Interviewer: The target is the plasmid mobilization relaxosome protein MobC from Amycolatopsis: MQHNETGVSAAGEVATEPARTRGHSQDGPRRPRTSLAYNDVEWSIIEQAAALDGRKPGSWASLAALDAARMRVSGVVLDRGVLSKLYLAVTDLSNQLAKIGGNLNDVAKHANSTHEVETVREQALAILERVRLRVVEARGLLAGLRHALR

The starting design is a 68-residue minibinder: MSVKEKLKRIEKHLDSLEKNLEEIAKLADELIKKLGDSEISKKIKKKISEDNKEVDKIIKTVEEIEKL

In silico complex, binder last:
């Protein structure tokens, strides 16, 4: 995990420009080491895999080589696709928590009848249940990542 | 910190988040019985704030793993 992060180039990075970004790891910034060579067919497969993971092809290939090395050296298996799904699920939790706070705050401030309070409470509890389901999803993704590590 | 240890950290934060969700649900049930109770509202806001912090920690740890 990176301890001193250096920002990559401006927002809206283009997936087709792998040489613009080097990335970082927890042990510092990455730098070029050597060229990798692929024919057109091999590169097309790499491009497709990178697109599935939402990464630039050069970045994807660099991480894939590192992941394979970690597997070989220490047996670490990391499914970056599952990790991306975990990130998205957790991000949705933040969004839903903001909705719960707003709904319950409105009840505390404005409700003048039992019916109005019950309606807002039911809405907040429905959002709470959605959040609970997202936590269950995140735990399942996490369990999958941990199982791969043994 | 290893990937295994980072995943344990994420699970710990999920545990804290889930505990607070249970408390928020209980407080929401109490709110209908004590309409306008500002102390219940303050407790709910505090638990939501704690959960937002837990979510931020999980996101940060996931980002750390992505940069390995």
């Amino acid at each position: 995990m990176q301890h001193n992060e250096t920002g990559v180039s401006a927002a809206g990075e283009v997936a087709t420009e792998p040489a613009r970004t080097r990335g970082h790891s927890q042990d510092g910034p990455r730098r070029p080491r050597t060229s990798l060579a692929y024919n057109d067919v091999e590169w097309s497969i790499i491009e497709q895999a990178a697109a599935l993971d939402g990464r630039k092809p050069g970045s994807w290939a660099s991480l894939a080589a590192l992941d394979a090395a970690r597997m070989r050296v220490s047996g670490v298996v990391l499914d970056r696709g599952v990790l991306s799904k975990l990130y998205l699920a957790v991000t949705d939790l933040s969004n839903q928590l903001a909705k719960i706070g707003g709904n319950l705050n409105d009840v505390a401030k404005h409700a003048n009848s039992t019916h109005e309070v019950e309606t807002v409470r039911e809405q907040a509890l429905a959002i709470l249940e959605r959040v609970r389901l997202r936590v269950v999803e995140a735990r399942g993704l996490l369990a999958g990542l941990r199982h791969a590590l043994r | 910190m290893s990937v295994k240890e980072k995943l344990k950290r994420i699970e710990k934060h999920l545990d804290s988040l889930e505990k607070n969700l249970e408390e928020i649900a209980k407080l929401a049930d109490e709110l209908i019985k004590k309409l306008g109770d500002s102390e219940i509202s303050k407790k709910i806001k505090k638990k939501i704030s704690e959960d937002n912090k837990e979510v931020d920690k999980i996101i940060k740890t996931v980002e750390e793993i992505e940069k390995l």

Where do the two meet?

Designer: The binder lays two helices against a mostly helical site. There the target offers a long nonpolar surface, including Leu83, Val90, Leu104, Leu128 and Leu142, along with the positive charges of Arg121, Arg139 and Arg146. Every structure and binding outcome here is computed rather than measured.

Interviewer: The first step is Ile65Val, near the end of the binder's second helix. What happens?

Designer: Predicted affinity is far lower. Ile65 rests against target Leu78 and Leu83, and with valine the binder has no reliable placement. Valine is one carbon smaller, so this nonpolar patch may need the full reach of isoleucine.

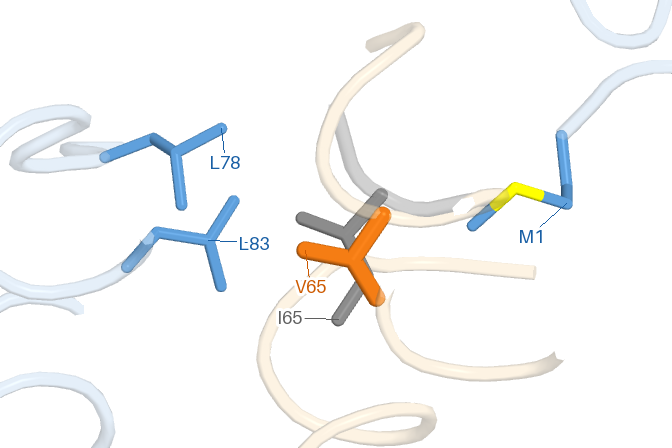
Ile65Val near target Leu78 and Leu83, with the old side chain gray, the new one orange and target residues blue. The close-ups each come from a single predicted structure, whose polar contacts are dashed; the discussion ignores those that don't recur across predictions.

Interviewer: What about its neighbor, with Glu64Ile?

Designer: That variant is predicted to bind much worse. Glu64 has no consistent target partner, so contacts don't explain why the pose becomes uncertain. Replacing an exposed charge with a greasy group is one possible cost.

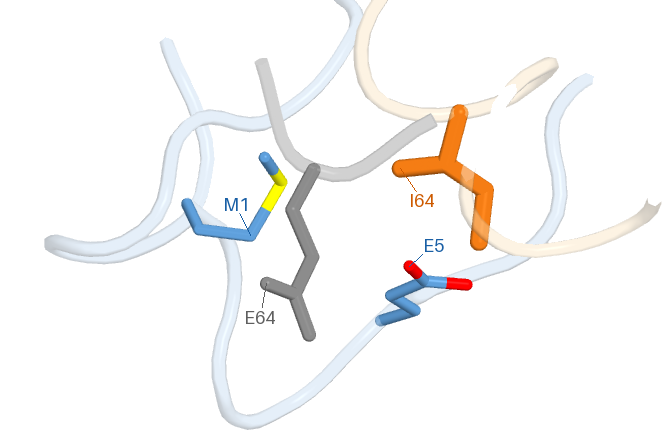
Glu64Ile with target Met1 and Glu5.

Interviewer: And Glu11Ala, in the first helix?

Designer: It is expected to be a far weaker binder. Glu11 lies against target Leu142 and forms a salt bridge with target Arg146. Alanine has neither the length nor the charge, which may be why no convincing complex emerges.

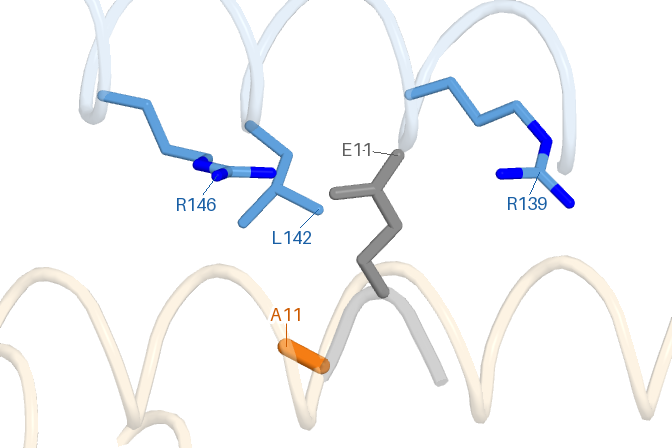
Glu11Ala beside target Arg139, Leu142 and Arg146.

Interviewer: How does Asp51Asn, in the second helix, fare?

Designer: Predicted affinity is about the same, so the starting design remains the running best. Both side chains touch target Leu97. They are similar in size, and a leucine partner presumably has little use for the charge.

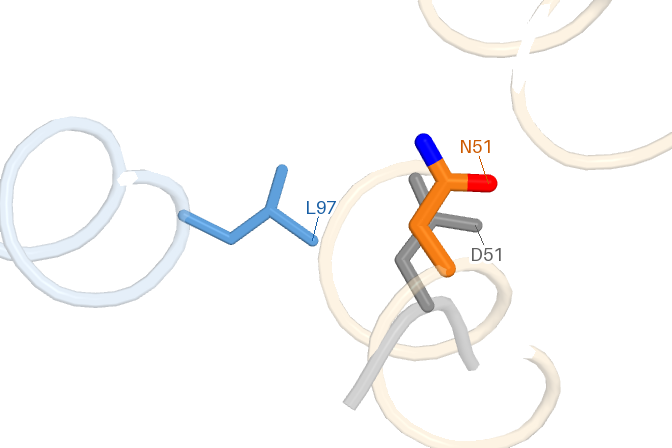
Asp51Asn next to target Leu97.

Interviewer: What does Ile24Ser do in the first helix?

Designer: It is far inferior by the score. Ile24 meets target Leu128, whereas the serine variant cannot be placed with confidence. A small polar group is probably a poor substitute in this nonpolar pairing.

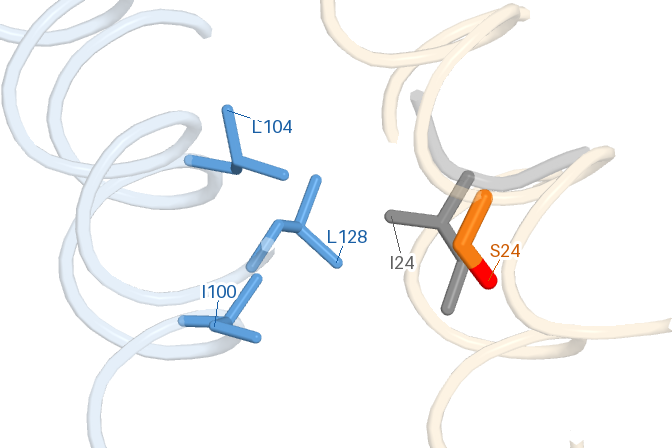
Ile24Ser among target Ile100, Leu104 and Leu128.

Interviewer: And Lys6Ile, early in that helix?

Designer: Predicted affinity is much lower. Lys6 only grazes target Gln26, which hardly accounts for the loss of a dependable pose. The lysine may matter more to the binder's own helix or polar surface.

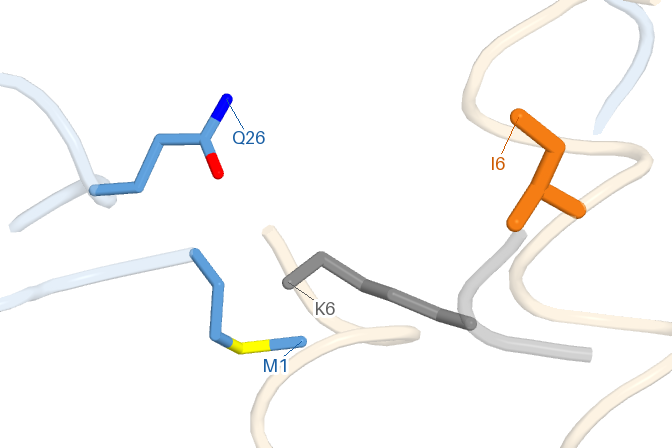
Lys6Ile with target Met1 and Gln26.

Interviewer: Ile48Leu swaps isomers in the second helix. What follows?

Designer: The design is predicted to bind far worse. Ile48 sits against target Ile100, and with leucine the docking becomes uncertain. Since size and greasiness are alike, the position of the branch may be what matters.

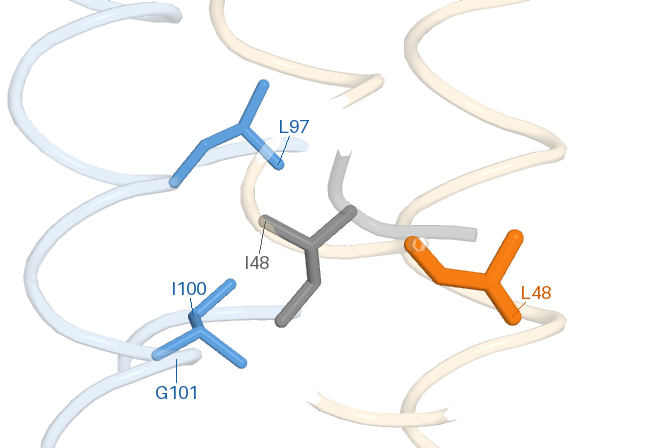
Ile48Leu near target Leu97, Ile100 and Gly101.

Interviewer: What comes of Ala28Leu, in the first helix?

Designer: Predicted affinity is higher, and this becomes the running best. Ala28 touches target Leu104, while leucine reaches target Arg121, Ala124 and Leu125, plausibly filling space that alanine leaves empty.

Other contacts shift too. Binder Val3, Leu17 and Leu31 pick up target Leu78, Leu93 and Val117, respectively. Binder Leu31, Leu35 and Lys45 give up packing against target Val107, Ala111 and Asn105. Some of the gain may come from this wider adjustment.

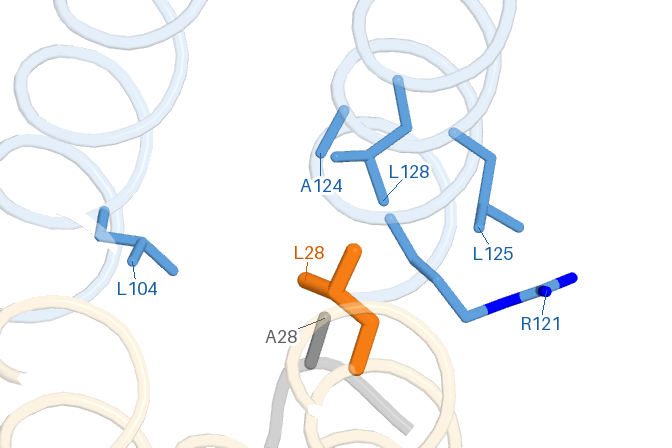
Ala28Leu with target Leu104, Arg121, Ala124 and Leu125.

Interviewer: With Leu28 carried forward, how does Ile59Leu do in the second helix?

Designer: A much weaker binder is expected. Ile59 nestles against target Tyr87 and Val90, but the variant docks differently, putting leucine by target Arg132 and Val135. The original fit seems to depend on isoleucine's shape.

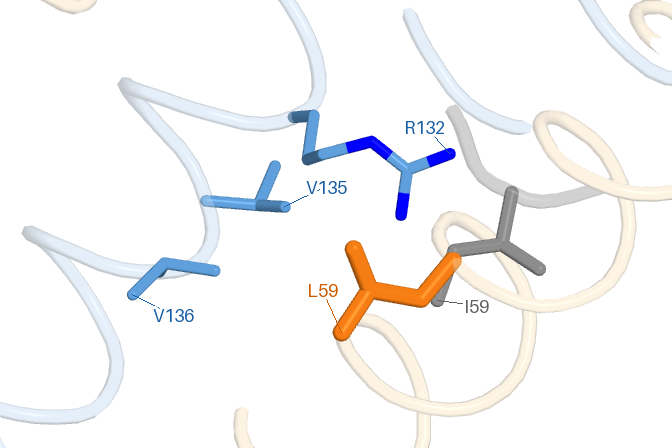
Ile59Leu with target Arg132, Val135 and Val136.

Interviewer: And Val55Ala, one turn earlier?

Designer: By the score, it is greatly inferior. Val55 covers target Val90, whereas alanine ends up against target Arg139 in a different binding arrangement. Removing two methyl groups probably leaves too little to hold the original patch.

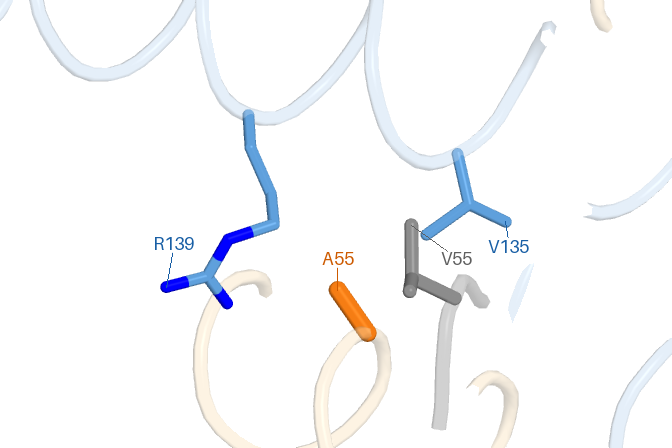
Val55Ala near target Val135 and Arg139.

Interviewer: Back in the first helix, what about Asp29Tyr?

Designer: It is predicted to bind much worse. Asp29 forms a salt bridge with target Arg121. In the variant the binder sits differently and tyrosine finds no lasting partner, suggesting that the charge pair helps position the helix.

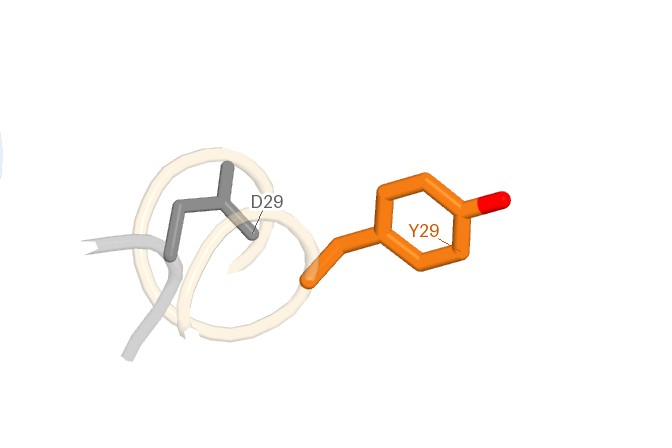
Close-up of the binder's Asp29Tyr change.

Interviewer: Glu11Gln returns to an earlier position. How does it compare with the running best?

Designer: Predicted affinity is far lower, and no trustworthy pose appears. Glutamine is long enough to reach target Leu142 but cannot form the salt bridge to target Arg146. Together with the alanine result, this points to a need for the negative charge.

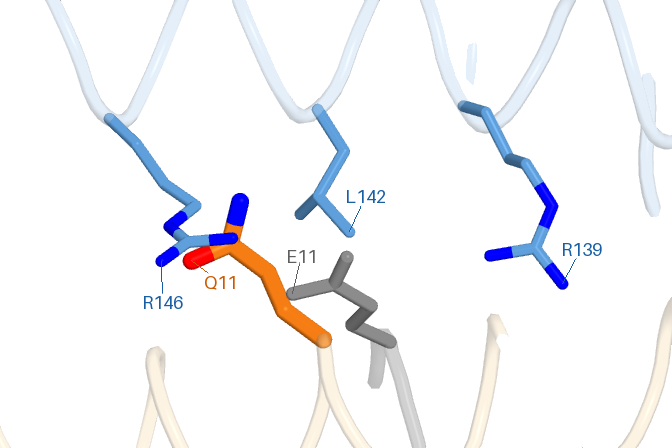
Glu11Gln beside target Arg139, Leu142 and Arg146.

Interviewer: What is the effect of Leu17Glu, midway along the first helix?

Designer: This is expected to be a far weaker binder. In the running best, Leu17 leans on target Leu93, while the glutamate variant has no clear placement. Burying a charge against leucine would cost it its surrounding water, a likely reason.

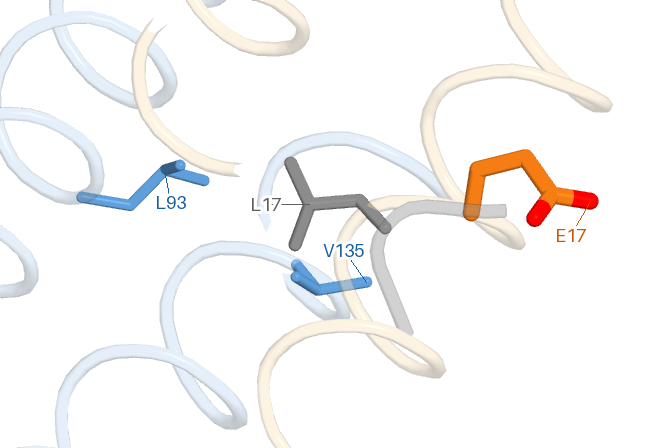
Leu17Glu with target Leu93 and Val135.

Interviewer: And Ile32Val, toward the end of that helix?

Designer: It is predicted to bind better, so Val32 joins Leu28 in the running best. Both isoleucine and valine contact target Val117, Glu118 and Arg121, so the partners alone don't explain the gain. The smaller side chain may simply fit more comfortably.

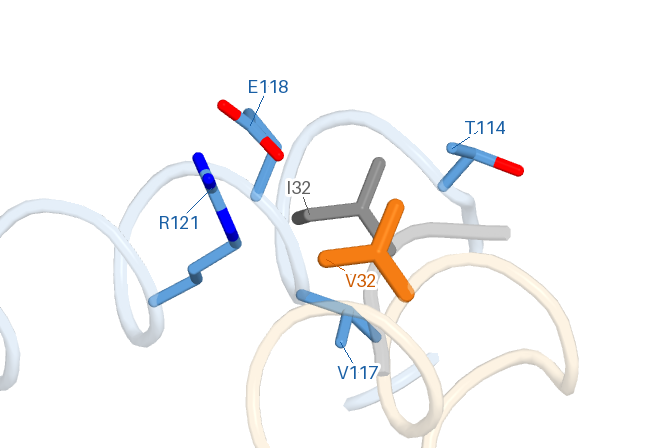
Ile32Val near target Thr114, Val117, Glu118 and Arg121.

Interviewer: On that background, what does Val62Ile do in the second helix?

Designer: The result is about level by the score, and valine stays. Val62 touches target Leu86 and Tyr87. Isoleucine keeps both and adds target Leu83, but binder Lys4 loses target Leu149, so the effects may cancel.

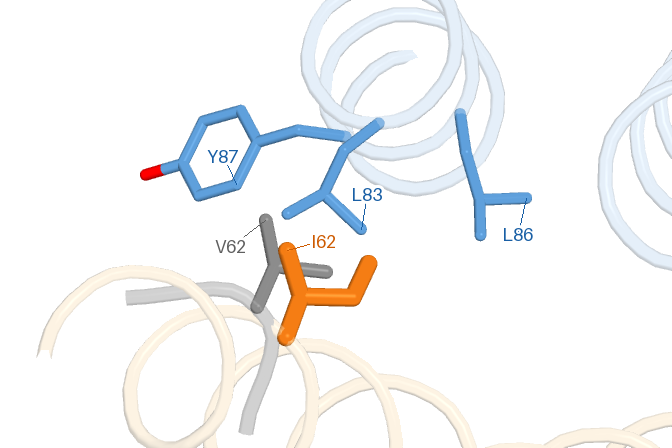
Val62Ile with target Leu83, Leu86 and Tyr87.

Interviewer: How about Leu28Tyr, in the first helix?

Designer: Predicted affinity is essentially unchanged, so leucine is kept. Leu28 now rests on target Ala124 and Leu125. Tyrosine contacts target Ile100, Asn103, Leu104, Arg121 and Ala124, with a hydrogen bond to Asn103.

Elsewhere, binder Asp51 and Asn52 take over target Leu97 from binder Ile48, and binder Val55 moves from target Val90 to Leu93. Binder Lys45 loses its hydrogen bond to target Asn105. The ring appears to fit by trading one set of interactions for another.

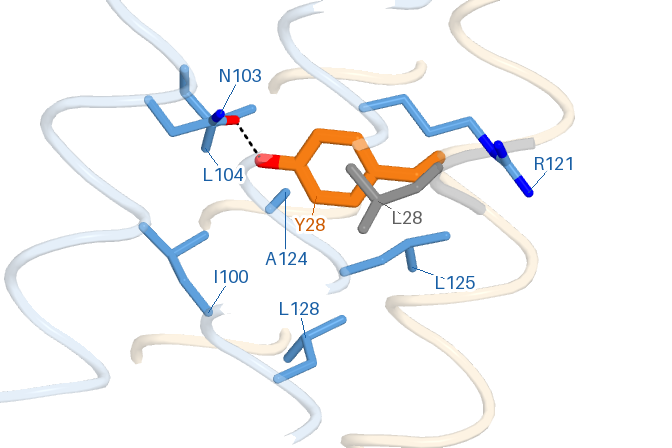
Leu28Tyr among target Ile100, Asn103, Leu104, Arg121, Ala124 and Leu125.

Interviewer: Which design is best overall?

Designer: The one carrying Ala28Leu/Ile32Val, which is predicted to bind far better than the start: MSVKEKLKRIEKHLDSLEKNLEEIAKLLDELVKKLGDSEISKKIKKKISEDNKEVDKIIKTVEEIEKL

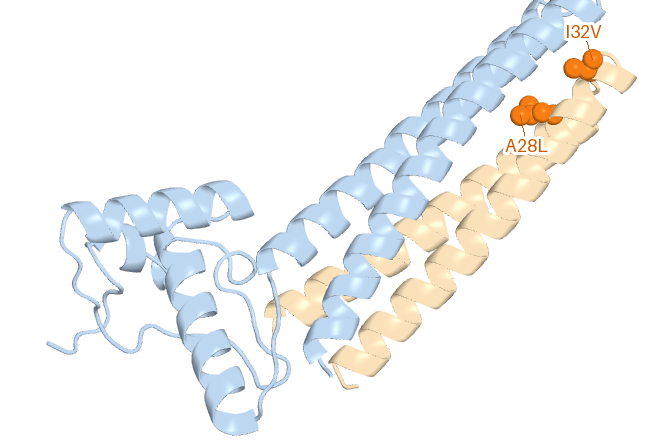
The whole final complex, with the target pale blue, the binder pale orange and the Ala28Leu/Ile32Val side chains as orange spheres.

Interviewer: What does this target want from a binder, then?

Designer: The predictions favor closely fitted nonpolar side chains on both binder helices: Leu17 and Ile24 on the first, and Ile48, Val55, Ile59 and Ile65 on the second. They prefer leucine to alanine at binder position 28, where tyrosine does about as well as leucine, and valine to isoleucine at 32. Position 62 accepts valine or isoleucine, and 51 accepts aspartate or asparagine.

They also favor acidic residues at binder positions 11 and 29, facing target Arg146 and Arg121. Binder Asp15 and Glu18 pair with target Arg139 in the model, though no step tests them.

They argue against neutralizing Glu11 or Asp29, putting polar groups at 17 or 24, shrinking 55 or 65, and treating leucine as interchangeable with isoleucine at 48 or 59. Even binder Lys6 and Glu64, which make little contact, are predicted to serve much better than isoleucine in their places.